Mutating a nanobody against a Rhodospirillales head decoration protein

The starting design was a nanobody (VHH) that sat mostly against loops of its target, a head decoration protein from Rhodospirillales. All structures and binding changes described here came from computation, not from experiment.

Target sequence: MLDVQTYDPNELFTGSFPRHTQPMTIAAGQTLAALSVLGRETDTGALKLSDAGAADGSETPVAILLAATDTTGGAAQAPVYLAGCFNPELLVFGPGHDAATVKAAFLGTPMFLRAPL

Starting nanobody: QVQLQESGGGLVQAGGSLRLSCAASGSIFSRLEMGWYRQAPGKQRELVAHSTGDKNPGYADSVKGRFTISRDNAKNTVYLQMNSLKPEDTAVYYCNAIDFRDPDHIMLYWGQGTQVTVSS

The predicted pose of the binder on its target:
Amino acid sequence: MLDVQTYDPNELFTGSFPRHTQPMTIAAGQTLAALSVLGRETDTGALKLSDAGAADGSETPVAILLAATDTTGGAAQAPVYLAGCFNPELLVFGPGHDAATVKAAFLGTPMFLRAPL
Amino acid sequence: QVQLQESGGGLVQAGGSLRLSCAASGSIFSRLEMGWYRQAPGKQRELVAHSTGDKNPGYADSVKGRFTISRDNAKNTVYLQMNSLKPEDTAVYYCNAIDFRDPDHIMLYWGQGTQVTVSS
């Protein structure tokens, strides 16, 4: 089966599940590090760092940012992962989130968190 | 392979300053996404600051206004200037680099860490 291989603990991908990347709108006013875990504002569809205490829909993690993204000059498109198997130790979590809460939020989606073997 | 070497940690009294340095080798420095993380005993490692090429840096809320990340591309070095230090800033500080050259093998590289201890 696809996941019998040992993965480098410093490599982002910890499984063979295909990655899917897609440009999506990042909300204005963000200075996001690479691999930030993002939630989606229900009203606008824009992504921001997922804060578990938010009430605008972005409290629920839905994506992982590829590269660092600066939207202090206004909302912008940036590539995000919408599918794949990721090392949770390498992700950047927003307030109130950790590997366990994000793994729970990804249940039933094509996003997986798995520590390296 | 990217190699990272941190320096500049030490013991400092509350209110003091330290400057951490991280020299990088083994890749094109201007393309690396660089950051500083810290880990206090019994806590998870947390992002403190990050810097990428021509983009504005980002900071954790707990350090905004006190810490400044900067880059010197000629020296392949990223710095963390830490002012107004508090005992809660006590941690091992790690330099981090992300290399996006191979989209099928995104690698994160870590330095060995440098201890910062802030006494009250």

Numbering runs sequentially along each chain, not by an antibody scheme. In CDR3, Ile106 and Leu108 formed backbone-to-backbone hydrogen bonds with target Leu12 and Asn10, Asp104 made a salt bridge with target Arg19, and Phe100 rested on target Ala34, Leu66 and Ala67. Glu33 in CDR1 hydrogen-bonded to the backbone of target Ala68. In CDR2, His50 bonded to the backbone of target Thr31 and Ala33, and Asn56 to target Asp70 and Thr72. Each design was made from, and compared with, the current lead, meaning the best nanobody up to that point.

1. H50L/N56I/F100H was predicted to bind more weakly than the starting design. Leucine and isoleucine side chains cannot form hydrogen bonds, and the CDR2 bonds to target Thr31, Ala33, Asp70 and Thr72 disappeared. His100 also lost the nonpolar patch that phenylalanine had covered, and the nanobody shifted. Any of these changes could have contributed.

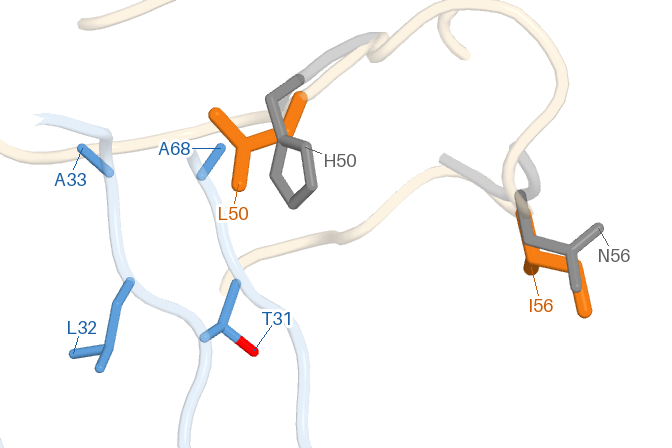
H50L and N56I near target Thr31, Ala33 and Ala68, with the old binder overlaid on the new pose, old side chains in gray, new ones in orange and target residues in blue. Throughout, dashed lines are the polar contacts of just the one model drawn; a bond that most other predictions lack is treated as absent in the text.

2. N56K/I106V/L108V was predicted to bind more tightly and became the current lead. Both valines kept their backbone pairing with the target, and Val108 added a hydrogen bond to target Asn10 while letting go of Leu35. Lys56 lost the asparagine's hydrogen bonds as the pose moved. Valine favors an extended backbone, which may suit this stretch of CDR3, but no mutation was tested alone.

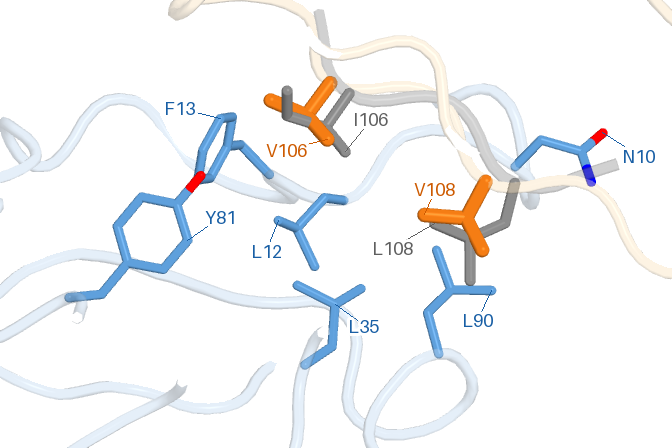
I106V and L108V beside target Asn10, Leu12, Phe13 and Leu90.

3. D54G/F100I tightened predicted binding again and was carried forward. Ile100 covered target Leu66 and Ala67 as phenylalanine had, and position 54 had no lasting contact before or after. The nanobody resettled, with His50 and Lys55 bonding to the backbone of target Thr31 and Ala68, respectively. Glycine may have relaxed CDR2, or isoleucine may have fitted the patch better.

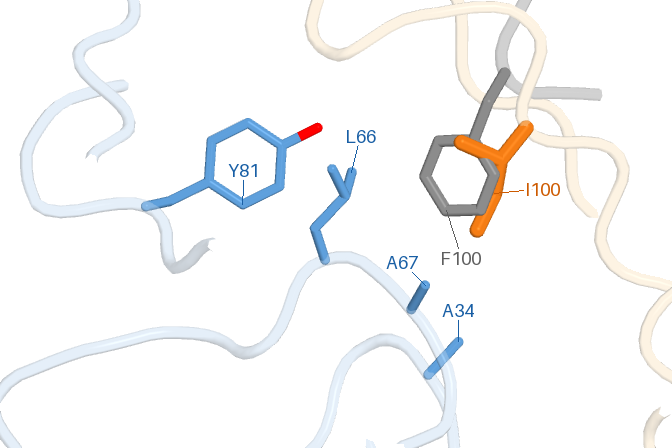
F100I with target Ala34, Leu66 and Ala67.

4. K55V/V106I/M107R was predicted to bind much more weakly. Val55 exchanged a hydrogen bond to target Ala68 for packing against Thr69 and Asp70, Ile106 touched target Phe13 instead of Leu35, and Arg107 formed salt bridges with target Asp8 and Glu11. His50 also lost its bond to target Thr31. The new charge pairs evidently did not rescue the combination.

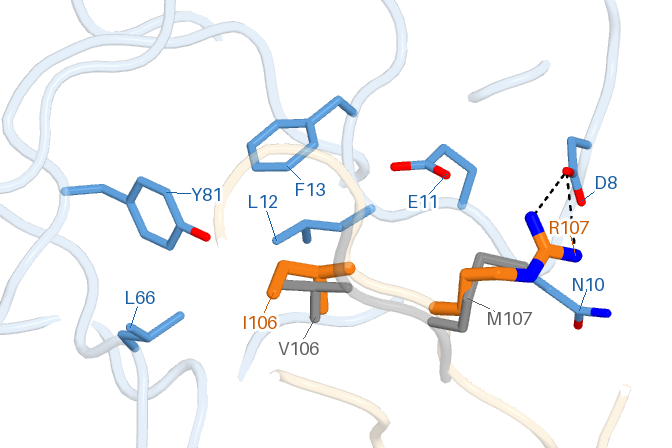
V106I and M107R near target Asp8, Glu11, Leu12 and Phe13.

5. With K56Y/I100L, predicted binding was far weaker. Tyr56 kept contact with target Asp70 but not Thr72, and the hydrogen bonds from His50 and Lys55 disappeared. Leu100 touched the same target residues as isoleucine, so any cost there may have come from its different branching.

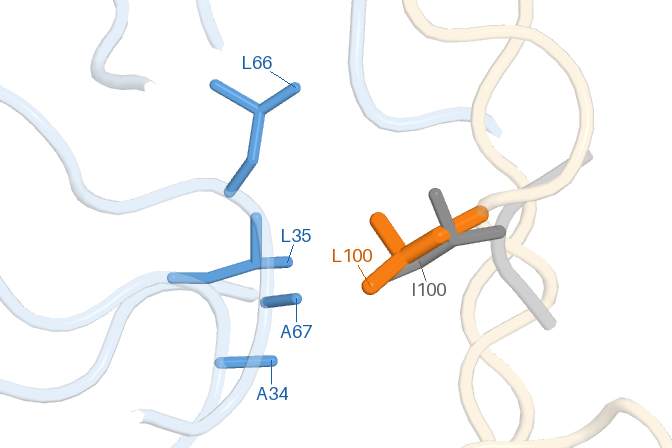
I100L against target Leu66 and Ala67.

6. T52R/K55V was predicted to bind more tightly and took over as the current lead. Arg52 lay against target Ala68, which threonine had only grazed, while Val55 spread across target Ala68, Thr69 and Asp70. Glu33 gained a hydrogen bond to the backbone of target Ala34. Fuller coverage of these loops plausibly outweighed the lost Lys55 hydrogen bond. K55V had also appeared in design 4, so a weak combination need not condemn each of its parts.

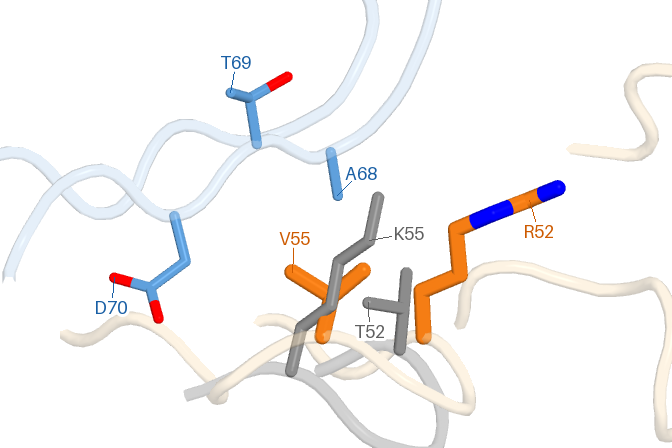
K55V and T52R along target Ala68, Thr69 and Asp70.

7. G58T/M107K was predicted to bind much more weakly. Thr58 reached target Asp70 and Lys107 added a salt bridge to target Asp8, while His50 slipped off target Leu32. These contacts hardly explain so large a drop, although position 58 may need glycine's small size or flexibility.

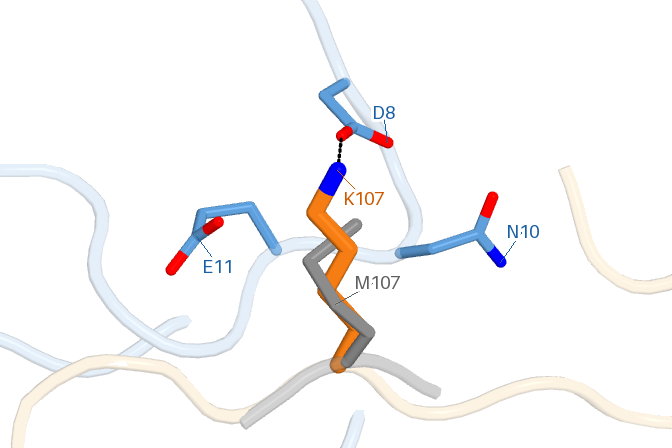
M107K near target Asp8, Asn10 and Glu11.

8. H50K/K56N/G58Y also gave far weaker computed binding. Lys50 lost the histidine's hydrogen bond to the backbone of target Leu32 and most of its packing. Asn56 left target Asp70, and Tyr58 found no stable partner. A flexible lysine probably replaces the compact ring poorly, though the other mutations may share the blame.

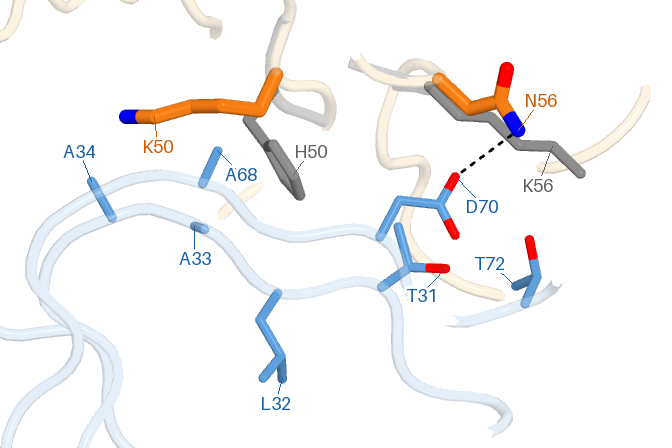
H50K and K56N with target Leu32, Ala33 and Asp70.

9. I98E/I100D/Y109Q was predicted to bind much more weakly. In the current lead, Ile98 touched target Leu35, Ile100 covered target Leu66 and Ala67, and Tyr109 leaned on target Asn10. The variant could not be placed reliably, so its contacts are unknown. Burying carboxylates against leucines would be expected to cost hydration with little in return.

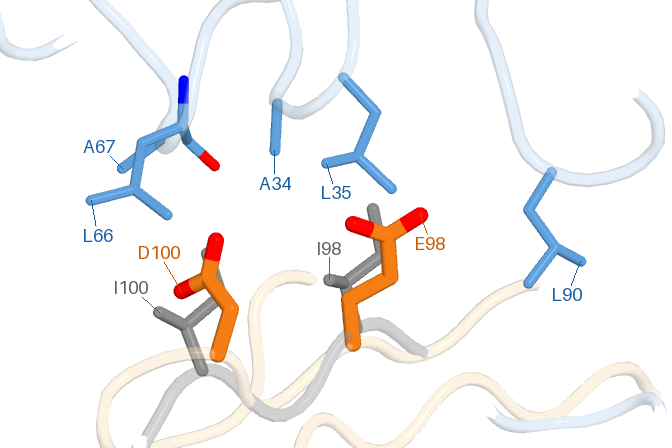
I100D and I98E overlaid on the earlier design's pose, near target Leu35, Leu66 and Ala67.

10. R52I/P57A weakened predicted binding. Ile52 touched more of the target than arginine had, adding Thr31, Thr69 and Asp70, and position 57 stayed peripheral. However, Glu33 lost its hold on target Ala34 and Val55 left target Ala68. The broader contact may have come at its neighbors' expense.

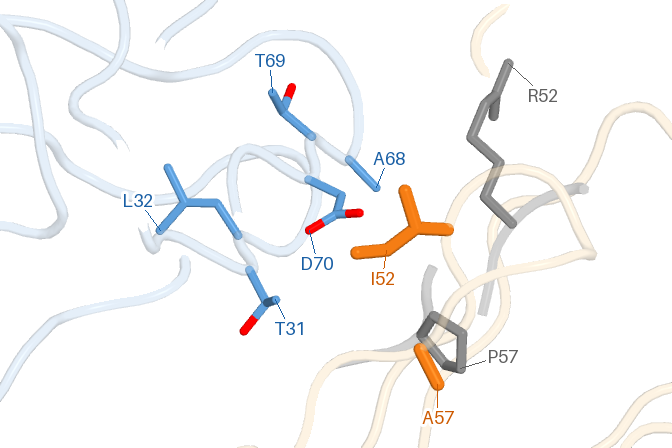
R52I and P57A near target Thr31, Ala68 and Asp70.

11. R101E/M107R left predicted binding about the same and was not kept. Position 101 stayed off the target, while Arg107 made salt bridges with target Asp8 and Glu11. Charge pairs at a surface often gain little because water already solvates them well. The result also cast suspicion on V106I in design 4 and G58T in design 7.

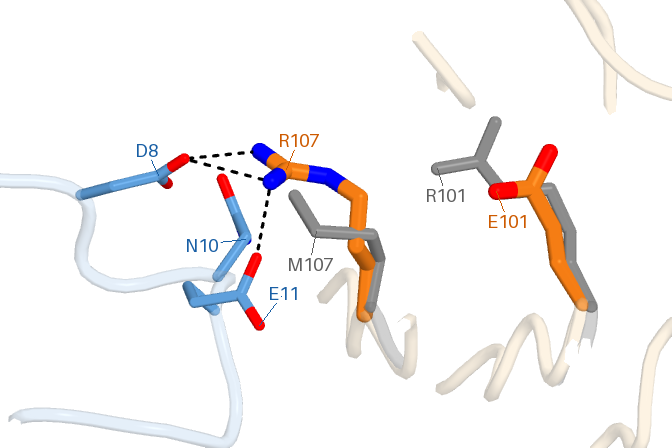
M107R and R101E with target Asp8, Asn10 and Glu11.

12. R52L/Y109L was predicted to bind far more weakly. Leu52 still touched target Ala68 and Leu109 still touched target Asn10, while Pro103 moved from target Thr21 to Leu66. The contacts offer no clear reason for a loss this large.

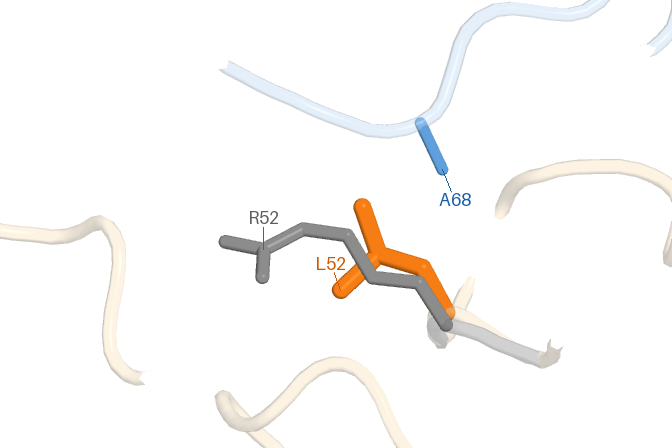
R52L beside target Ala68.

13. For V106I/Y109F, the prediction was much weaker binding. Ile106 added contact with target Phe13, but Phe109, lacking the hydroxyl, only brushed target Asn10. Ile100 lost target Leu66, and Pro103 again left target Thr21. The extra bulk at 106 may have nudged CDR3 out of place, though its effect cannot be separated from losing the tyrosine.

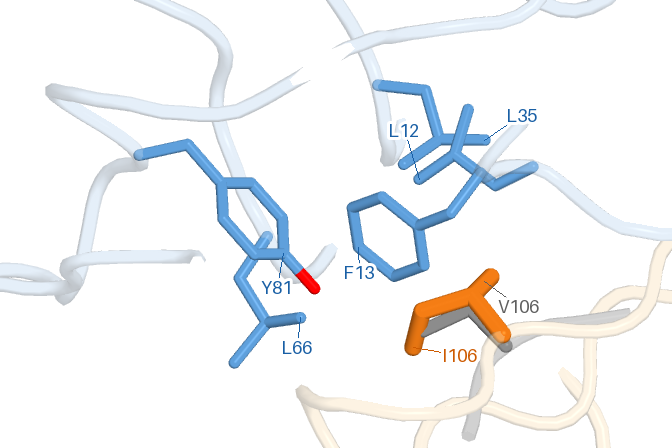
V106I near target Leu12, Phe13 and Leu66.

14. P103V/D104R was predicted to bind more weakly. Val103 preserved the proline's packing against target Thr21 and its backbone hydrogen bond to target Tyr81. Arg104 lost the salt bridge to target Arg19 and put a like charge nearby, making the charge reversal the likelier cause.

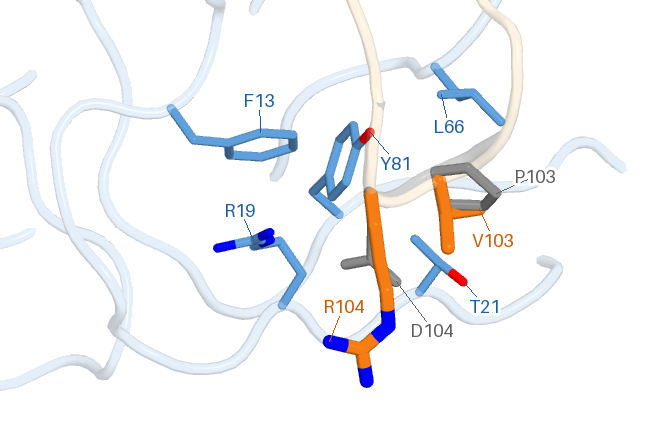
P103V and D104R with target Arg19, Thr21 and Tyr81.

15. I100R/Y109D sharply weakened predicted binding. Charged side chains replaced those that had rested on target Leu66, Ala67 and Asn10, and no dependable binding geometry emerged. As in design 9, this suggested that charge suits the nonpolar patch poorly, but both designs also removed Tyr109.

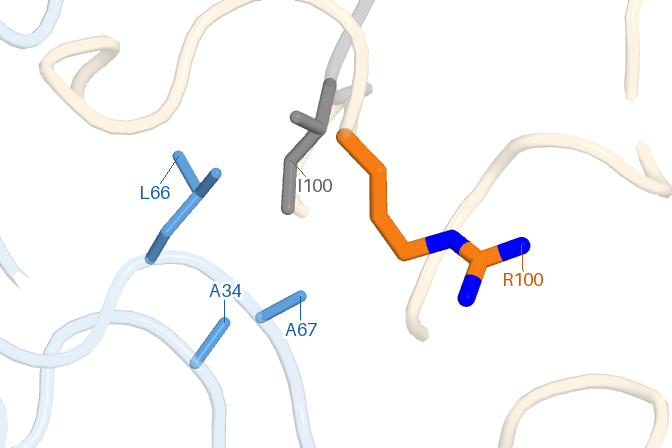
I100R overlaid on the earlier design's pose, beside target Ala34, Leu66 and Ala67.

16. E33Y/Y59R/P103S was predicted to bind much more weakly. Tyr33 lost the glutamate's hydrogen bonds to the backbone of target Ala34 and Ala68, and Val55 and Lys56 lost contacts too. Ser103 kept the proline's interactions, while position 59 had little contact either way. Breaking the Glu33 bridge between two target loops seems the most likely cause.

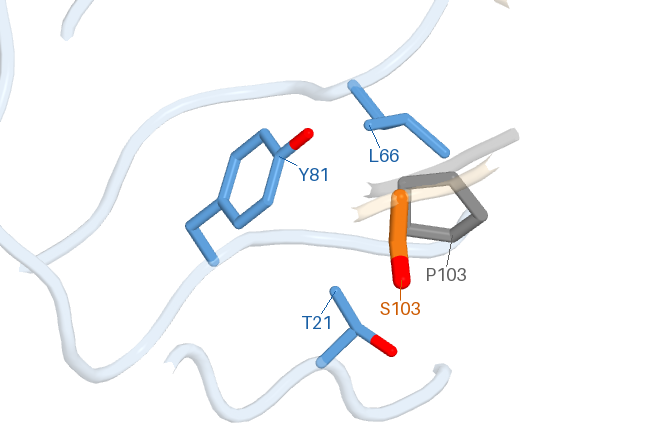
P103S near target Thr21, Leu66 and Tyr81.

17. G58H/I100V came out with far weaker predicted binding. His58 gained a hydrogen bond to the backbone of target Thr31, but the shorter Val100 lost target Ala67 and scarcely reached Leu66. An underfilled patch and the loss of glycine are both plausible explanations.

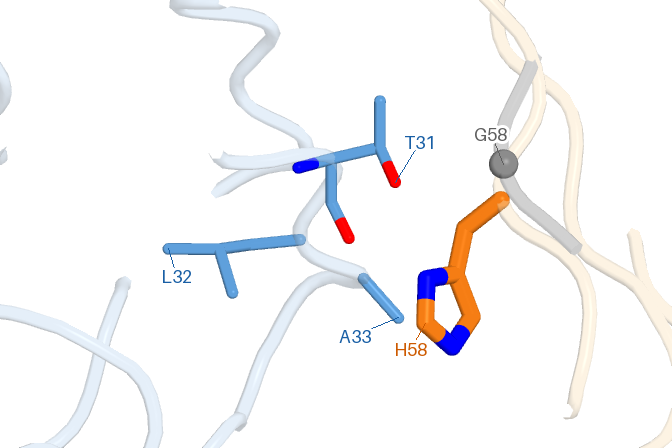
G58H beside target Thr31, Leu32 and Ala33.

18. K56R/I100L/D104N was predicted to bind much more weakly. Arg56 gained a salt bridge to target Asp70 and a hydrogen bond to Thr72. Against that, Leu100 lost target Leu66, the neutral Asn104 gave up the salt bridge to target Arg19, and Tyr109 came off target Asn10. The CDR3 losses apparently outweighed the CDR2 gains.

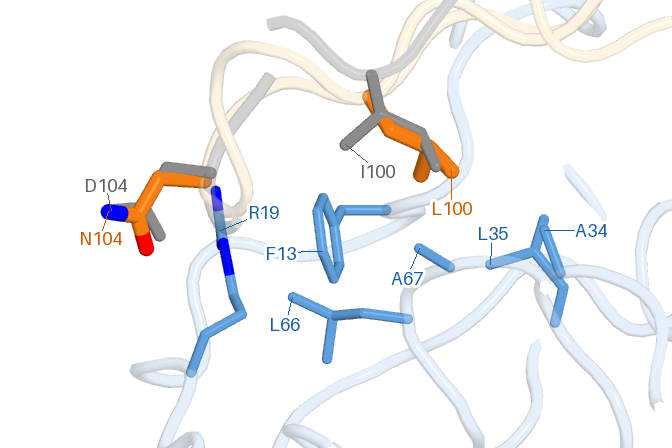
I100L and D104N with target Arg19, Leu66 and Ala67.

19. V55Y/V108F made predicted binding far weaker. Tyr55 kept only target Thr69 of the stretch valine had covered. Phe108 retained the backbone pairing with target Asn10 but lost the additional hydrogen bond, and Glu33 lost its bond to target Ala34. An aromatic ring may be too bulky at one or both sites.

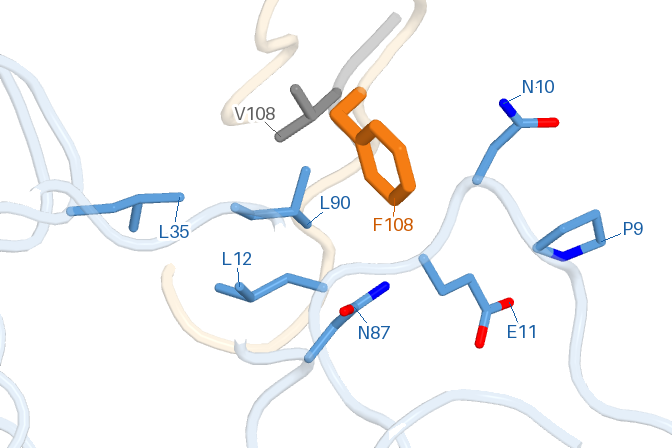
V108F near target Asn10, Leu35 and Leu90.

The best overall was design 6, which carried T52R/D54G/K55V/N56K/F100I/I106V/L108V. It was predicted to bind much more tightly than the starting nanobody, with a confidently modelled interface.

Final nanobody: QVQLQESGGGLVQAGGSLRLSCAASGSIFSRLEMGWYRQAPGKQRELVAHSRGGVKPGYADSVKGRFTISRDNAKNTVYLQMNSLKPEDTAVYYCNAIDIRDPDHVMVYWGQGTQVTVSS

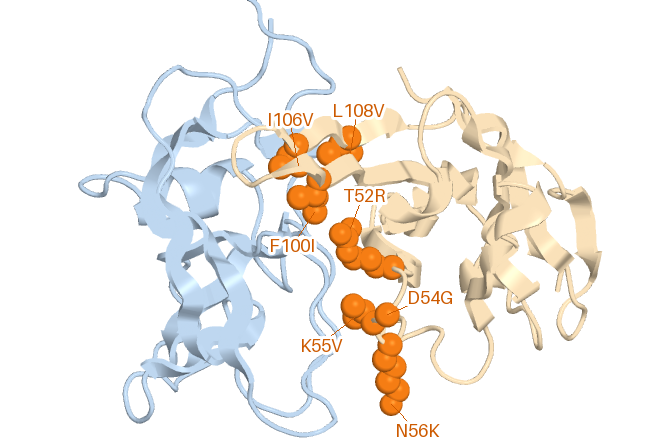
The whole final complex, with the target in pale blue, the nanobody in pale orange and side chains that differ from the start as orange spheres.

Because mutations always came in groups, the preferences at single positions are inferences. In CDR3, the predictions favor backbone pairing with target Leu12 and Asn10 through compact valines at 106 and 108. They favor isoleucines at 98 and 100 over target Leu35, Leu66 and Ala67, an acidic residue at 104 facing target Arg19, and tyrosine at 109 against target Asn10. In the other loops, they favor Glu33 and His50 as hydrogen-bond partners for the target's backbone, Arg52 and Val55 along target Ala68 to Asp70, and glycine at 58.

The predictions argue against charge on the nonpolar patch, shortening or rebranching Ile100, enlarging Gly58 or the CDR3 valines, and replacing Arg52, Asp104 or Tyr109. Extra salt bridges from positions 56 and 107 never came with a predicted gain, so the modelled preference is for closely fitting side chains that preserve the hydrogen bonds to the target's backbone.